The starting design was a 116-residue nanobody, modelled lying against a helical face of its target, a DUF4920 domain-containing protein from Gemmatimonadota. Nothing was tested at the bench; all structures and effects on binding are predictions.

Target: MRSALIASMPSLLVAMSCATVGGLRTEPLDRGVARRYSAPFDSVMTVVPAAVVSAGLDLKESQCYGDSLCVVIGTEGMTVGPSGNMGSMARVVVEATGDATIIRVLSRRRMANQVAAKEDYSLEILSQIEARLGLPHL

Starting design: EVQLVESGGGLVQAGGSLRLSCAASGSISSILIAGWYRQAPGKQRVVVASIVGDSNANYSNSVKGRFTISRDNAKNTVYLQMNSLKPEDTAVYYCWLEFSRGDPYWGQGTQVTVSS

Structure prediction before any mutation:
């Protein structure tokens, strides 16, 4: 019962945090940089795909669940190998909350060793959404 | 230097249709993102529709099912087909274009008036 210390820690330091689109899709939806806007859900969703592209990502997925929740995934446009899924990624969760909308942006690097890749797209995506909605920055 | 020419506005009876056009010319690269906004009298300018690439179109709920945004890349032109028009659609309509290179641009606006 005390052999659990052999669950050796040094091997875990080599494990790179490689994210996939599928993994990003299934992460808990409450993760990421959150912002609340006094704008209706449909107005926010009208501009989110454009904001993702203007931040420098290609649209990969967009899935909506009723009139109150959408999940949009963008990826950097680098193509390596058959999947073509290299570089950083971002997931934008858009959720209606009464008359307001909450946006959560979760950004991940696909490969930890991408020195030239932008590591975090969250604030740029949020800035692009705000610009398109005409909302003042706080 | 980029120029946007908006056209297709005017007066129409409720239930009618209009097609707005926004043509880009000058030293332009490819249109990456396009949108239509409107400003009703006494109101703030609000988004109506956007399109990313050739086919990723999104609409506000007030126009969904009645309005269609589209583009013709050969003509560097973006359209808004407006069907089943209502008096509530009365506004100045502005196109907005982002290019693969260079700054985004607003159109000058075109008036749409829907009489009951």
């Amino acid at each position: 019962m005390r052999s659990a210390l052999i669950a050796s820690m040094p091997s875990l330091l080599v494990a790179m945090s490689c994210a996939t689109v599928g993994g990003l899709r299934t992460e808990p939806l409450d993760r990421g940089v959150a912002r609340r806007y006094s704008a209706p859900f449909d107005s926010v969703m009208t501009v989110v795909p454009a904001a993702v592209v203007s931040a420098g990502l290609d649209l990969k997925e967009s899935q909506c669940y009723g009139d109150s929740l959408c999940v949009v995934i963008g990826t950097e446009g680098m193509t390596v190998g058959p999947s073509g899924n290299m570089g950083s990624m971002a997931r934008v969760v858009v959720e209606a909350t009464g008359d307001a909308t909450i946006i959560r942006v979760l950004s991940r690097r696909r490969m930890a060793n991408q020195v030239a890749a932008k590591e975090d797209y969250s604030l740029e995506i949020l800035s692009q959404i705000e610009a398109r909605l005409g909302l003042p920055h706080l | 230097e980029v120029q946007l020419v908006e056209s297709g506005g005017g007066l129409v009876q409720a239930g009618g249709s209009l097609r707005l056009s926004c043509a880009a010319s000058g030293s332009i690269s490819s249109i990456l993102i396009a949108g239509w906004y409107r400003q009703a009298p006494g109101k703030q300018r609000v988004v109506v529709a956007s399109i990313v690439g050739d086919s990723n179109a999104n609409y506000s709920n007030s126009v969904k099912g009645r309005f269609t945004i589209s583009r013709d890349n050969a003509k560097n032109t973006v359209y808004l087909q407006m069907n089943s028009l209502k008096p509530e659609d009365t506004a100045v309509y502005y196109c907005w274009l982002e290019f693969s290179r260079g700054d985004p641009y607003w159109g000058q606006g075109t008036q749409v008036t829907v009489s009951s």

Residues are numbered sequentially along each chain, not by an antibody scheme. The nanobody's CDR1, CDR2 and framework lined the target helix running from Asp42 to Ser54. From CDR3, Trp96 rested against the target's Arg132, on another helix, and Glu98 formed a salt bridge with it. Each mutant was made from, and compared with, the running best.

Ile33→Phe, in CDR1, was predicted to boost binding greatly and became the running best. Isoleucine had touched the target's Ala50, Val53 and Ser54; in a shifted pose, phenylalanine lay against Ala50 and Arg132, a pairing that plausibly suits a flat ring. The binder's Glu98 lost a hydrogen bond to the target's Ser54, while framework Gln44 gained one to the backbone of the target's Ser38.

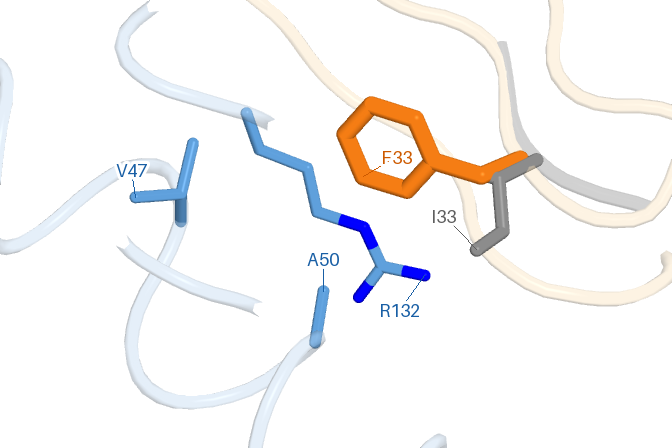
Ile33→Phe near the target's Val47, Ala50 and Arg132, with the old binder laid onto the new pose, the old side chain gray, the new one orange and target residues blue. Each close-up shows one of several predicted models, with close polar atoms joined by dashes; the text goes by what most predictions agree on, which may be fewer bonds.

Trp96→Tyr, in CDR3, was superior by the score and was kept. Tryptophan had pressed against the target's Ala131 and Arg132, whereas tyrosine only grazed them, so the contacts did not explain the gain.

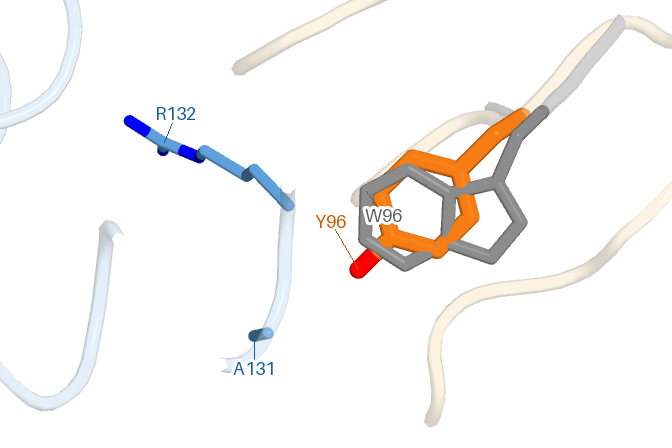
Trp96→Tyr beside the target's Ala131 and Arg132.

With Ser50→Tyr, in CDR2, the nanobody was predicted to bind far worse. Serine had hydrogen-bonded to the backbone of the target's Thr46. Tyrosine instead met the target's Leu29 and Leu69 in a different pose, suggesting that the original site had no room for it.

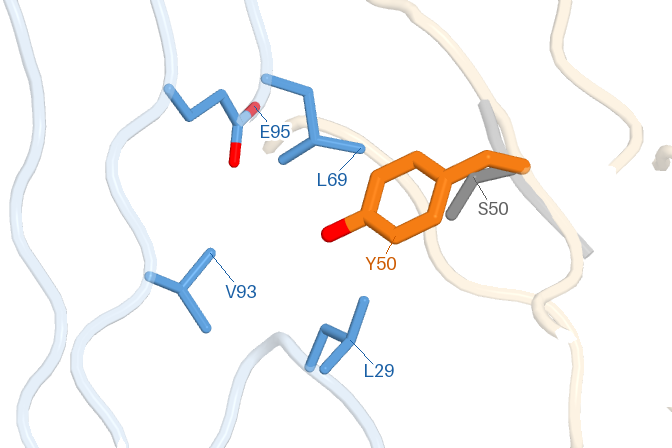
Ser50→Tyr near the target's Leu29 and Leu69, with the old binder laid onto the new pose.

Glu98→Asp was predicted to diminish binding sharply. The salt bridge with the target's Arg132 survived, but the shorter side chain no longer packed against it, and framework Val46 lost touch with the target's Pro40. Reach apparently mattered as well as charge.

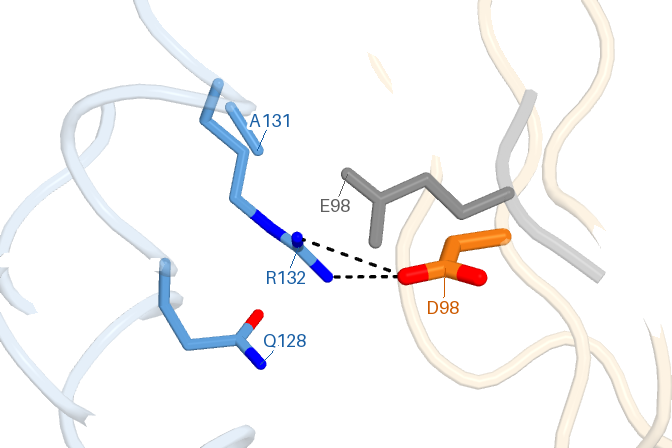
Glu98→Asp near the target's Gln128, Ala131 and Arg132.

Phe33→Ile, a reversal with Tyr96 now in place, was far inferior by the score. The pose shifted, and isoleucine returned to the target's Ala50, Val53 and Ser54, giving up Arg132. The binder's Leu32 and Val52 regained contacts, but framework links to the target's Ser38 and Pro40 disappeared, as did Tyr37's packing against the target's Arg132. The ring seemed to influence how the whole nanobody sat.

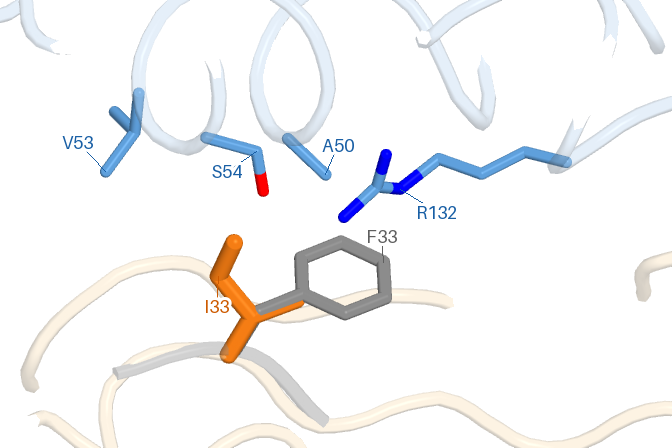
Phe33→Ile near the target's Ala50, Val53, Ser54 and Arg132, with the old binder laid onto the new pose.

The mutant combining Phe33→Met and Asn58→Tyr was predicted to bind much worse. It removed the ring from the target's Ala50 and Arg132 and put a bulky one in CDR2, where asparagine had touched the target's Thr46 and Pro49. No reliable pose emerged, and either mutation could have been responsible.

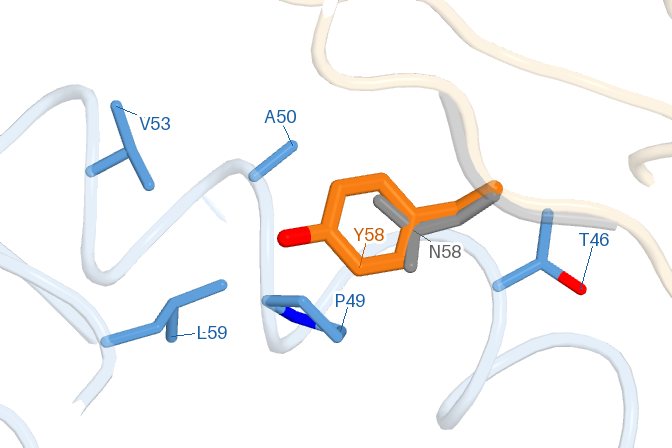
Asn58→Tyr near the target's Thr46, Pro49 and Val53, with the mutant laid onto the earlier pose.

Together, Leu32→His and Asn56→Leu were predicted to boost binding, and both entered the running best. In CDR1, leucine had lacked a steady partner, whereas histidine leaned on the target's Ser54 and hydrogen-bonded to it. In CDR2, asparagine had merely brushed the target's Val53 and Leu59, whereas leucine settled against this hydrophobic pair. Both new side chains matched their surroundings, but their contributions could not be separated.

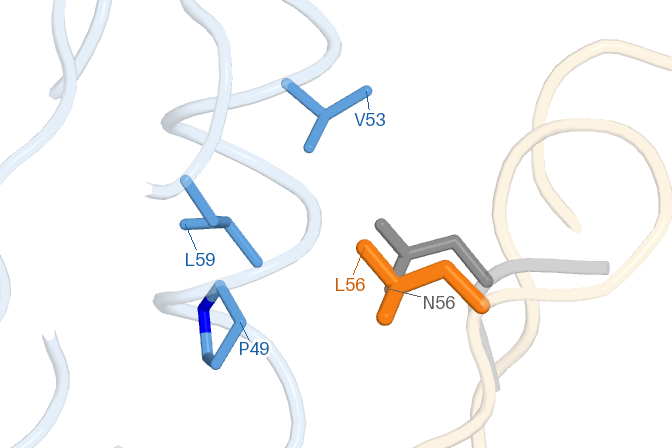
Asn56→Leu beside the target's Pro49, Val53 and Leu59.

Val52→Thr with Leu56→Ile proved much inferior by the score. Threonine kept valine's contact with the target's Ala50 but lost Val53, and isoleucine held neither Val53 nor Leu59 steadily. The binder's His32 also stopped packing against the target's Ser54. Added polarity at 52, branching nearer the backbone at 56, or both may have loosened the hydrophobic fit.

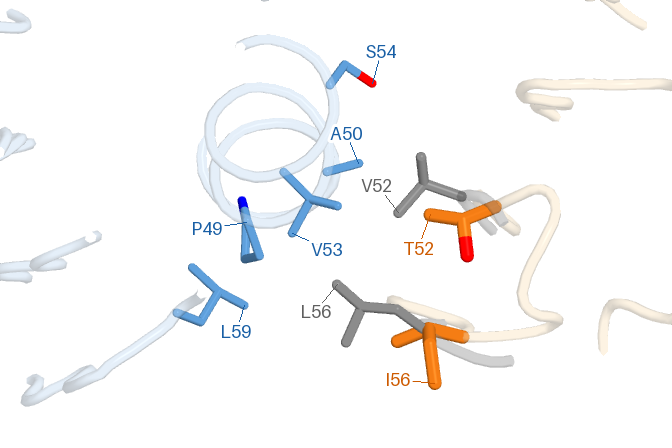
Val52→Thr and Leu56→Ile near the target's Ala50, Val53 and Leu59.

Tyr59→Leu, in CDR2, left predicted binding about the same and was not adopted. Either residue only skimmed the target's Thr46, so the ring seemed to contribute little.

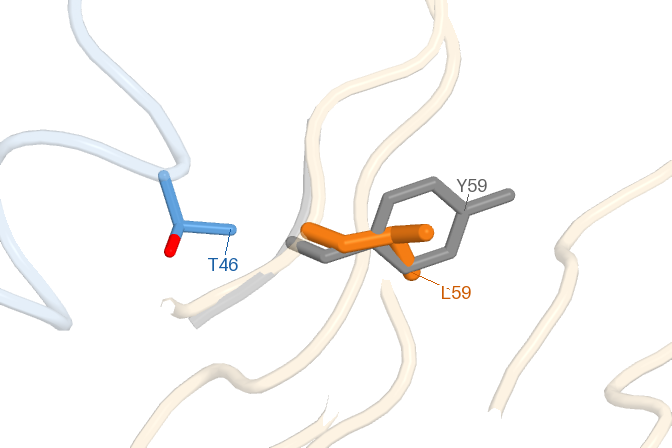
Tyr59→Leu near the target's Thr46.

Pairing Ser50→His with Asn58→Ile was predicted to diminish binding greatly. Histidine touched the target's Val47 but lacked serine's hydrogen bond to Thr46. Isoleucine retained the target's Thr46 and Pro49 and added Ala50. In CDR1, His32 let go of the target's Ser54, and Phe33 of the target's Ala50. Extra bulk may have pushed that loop away, though neither mutation was isolated.

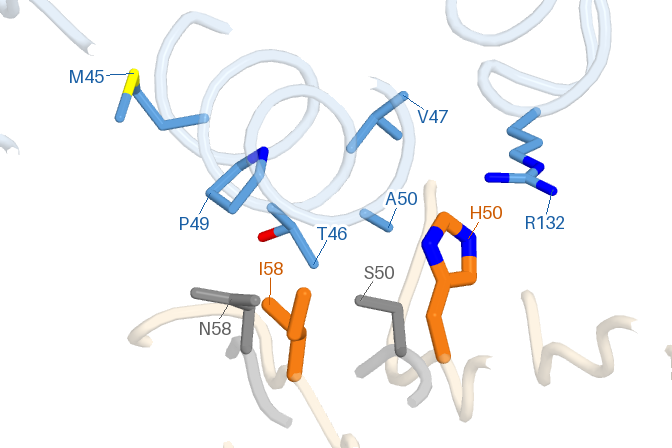
Ser50→His and Asn58→Ile near the target's Thr46, Val47, Pro49 and Ala50.

The Phe33→Leu mutant was predicted to bind far worse and could not be placed with confidence. Hydrophobicity alone apparently did not replace a flat ring against the target's Ala50 and Arg132.

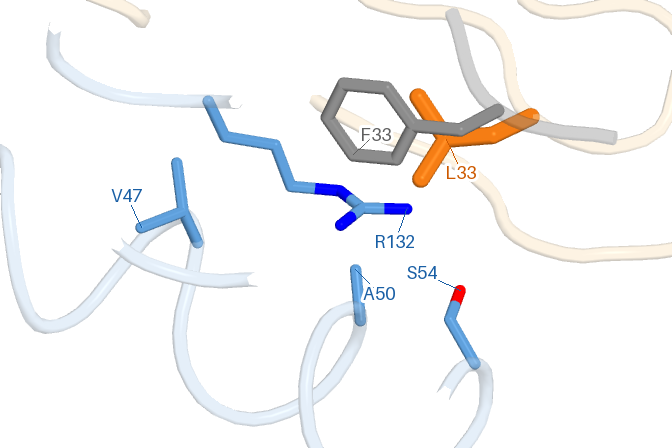
Phe33→Leu near the target's Val47, Ala50, Ser54 and Arg132.

For Ser50→Arg, the prediction was again much worse binding, with no dependable pose. A long, charged side chain probably could not fit where serine had reached the backbone of the target's Thr46.

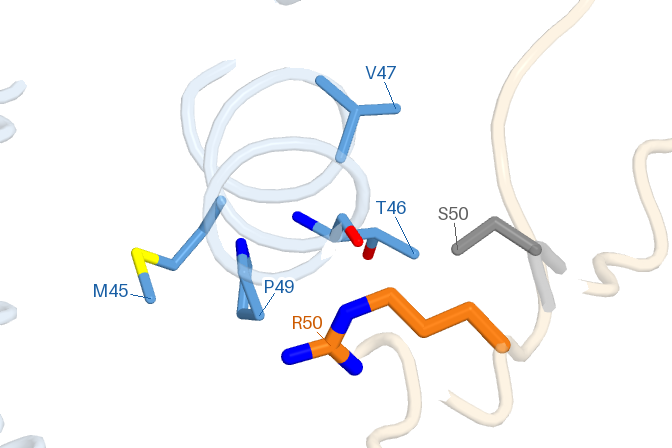
Ser50→Arg near the target's Thr46, Val47 and Pro49.

Tyr59→Phe was roughly level by the score, and tyrosine stayed. Contact with the target's Thr46 remained marginal, so the hydroxyl also appeared dispensable.

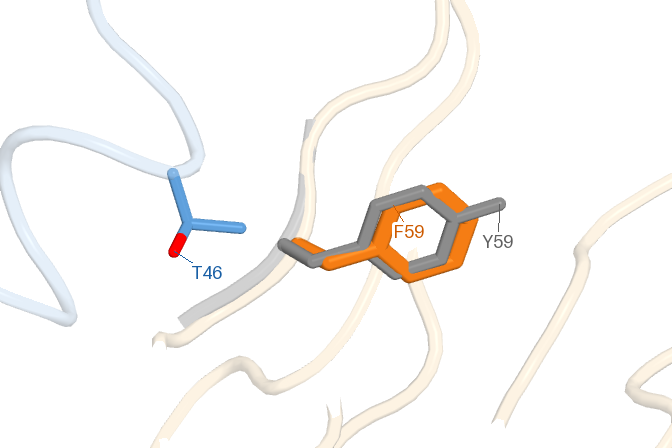
Tyr59→Phe near the target's Thr46.

Ser50→Glu together with Leu56→Gly was predicted to diminish binding severely, and the pose became uncertain. One mutation placed a charge where serine had bonded to the target's Thr46; the other removed the side chain covering the target's Val53 and Leu59. Either might have sufficed.

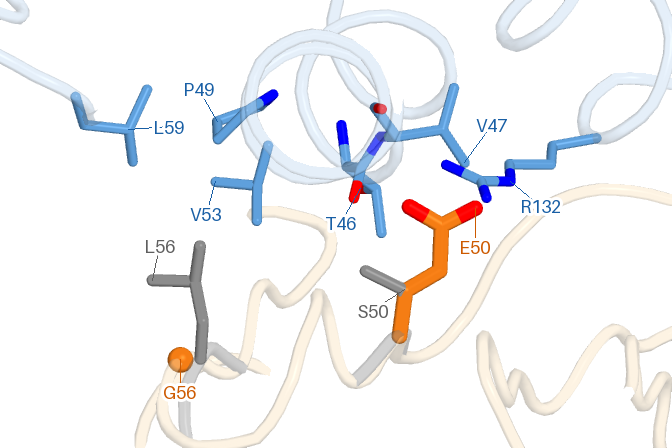
Ser50→Glu and Leu56→Gly near the target's Thr46, Val53 and Leu59, with the mutant laid onto the earlier pose.

Asn58→Val made little difference to predicted binding and was set aside. Valine rested on the target's Thr46 and Pro49 as asparagine had, while the binder's Leu56 also reached Pro49. The amide was apparently not essential.

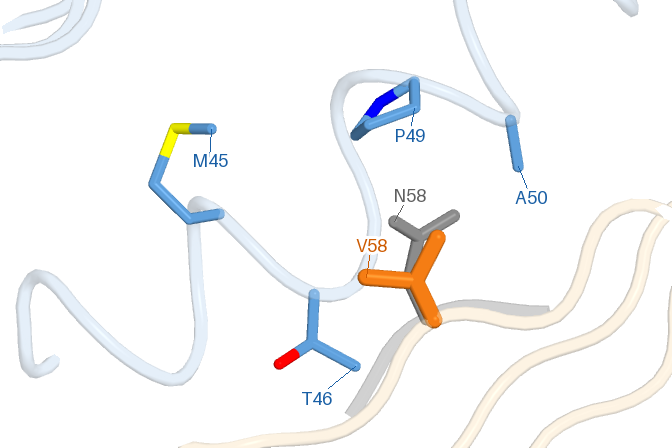
Asn58→Val beside the target's Thr46, Pro49 and Ala50.

Tyr96→Asp came out far inferior by the score. Tyrosine's light contact with the target's Ala131 and Arg132 vanished, and aspartate formed no steady salt bridge. So small a loss hardly explained the drop; an aromatic here may help support neighbouring binder residues.

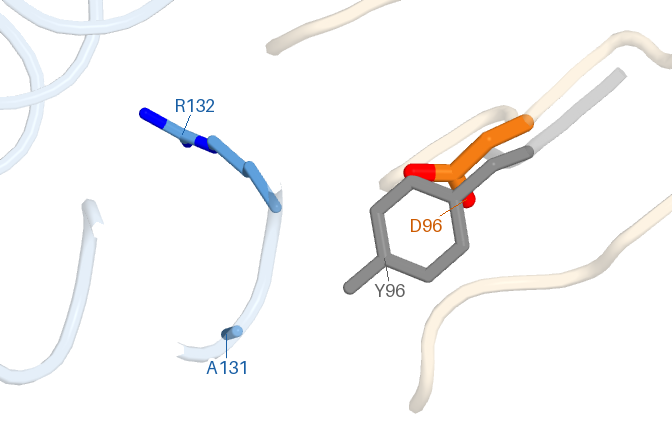
Tyr96→Asp near the target's Ala131 and Arg132.

With Phe33→Lys, the nanobody was predicted to bind much worse and had no trustworthy pose. Lysine lacked the ring that had spanned the target's Ala50 and Arg132, and its charge may also have repelled the arginine.

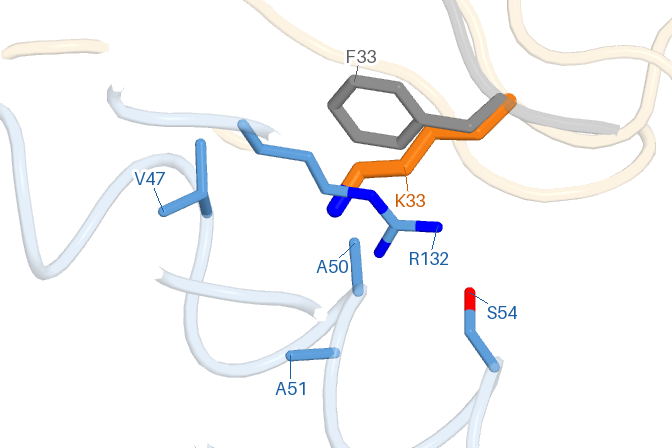
Phe33→Lys near the target's Ala50, Ser54 and Arg132, with the mutant laid onto the earlier pose.

Phe33→Thr combined with Val52→Lys was predicted to diminish binding steeply, again without a clear pose. Two nonpolar residues that had shared the target's Ala50 became polar or charged, and their separate effects were unknown.

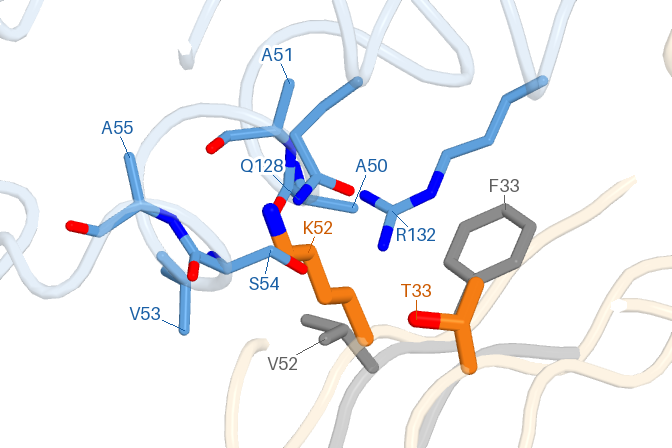
Phe33→Thr and Val52→Lys near the target's Ala50, Val53 and Arg132, with the mutant laid onto the earlier pose.

The best design overall carried Leu32→His, Ile33→Phe, Asn56→Leu and Trp96→Tyr. It was predicted to bind far better than the starting design, with a confidently modelled interface.

Final design: EVQLVESGGGLVQAGGSLRLSCAASGSISSIHFAGWYRQAPGKQRVVVASIVGDSLANYSNSVKGRFTISRDNAKNTVYLQMNSLKPEDTAVYYCYLEFSRGDPYWGQGTQVTVSS

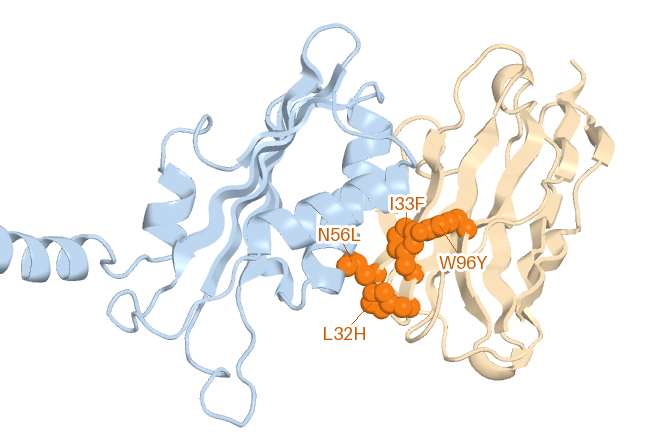
The final complex, with the target pale blue, the binder pale orange and side chains that differ from the start as orange spheres.

For this target, the predictions favored phenylalanine at binder position 33, between the target's Ala50 and Arg132; glutamate at 98, long enough both to pair with Arg132 and to pack against it; and a small serine at 50, bonded to the backbone of the target's Thr46. Tyrosine was preferred at 96. On evidence from paired mutations only, they also favored histidine at 32 facing the target's Ser54, with Val52 and Leu56 covering the target's hydrophobic Ala50, Val53 and Leu59. Binder position 58 tolerated valine, and 59 leucine or phenylalanine. Framework Tyr37, Gln44, Val46, Val47, Ser60 and Asn61 completed the interface but were never varied. The predictions weighed against non-aromatic residues at 33, bulk or charge at 50, and aspartate at 96 or 98, and, less certainly, against polar residues at 52 and isoleucine or glycine at 56.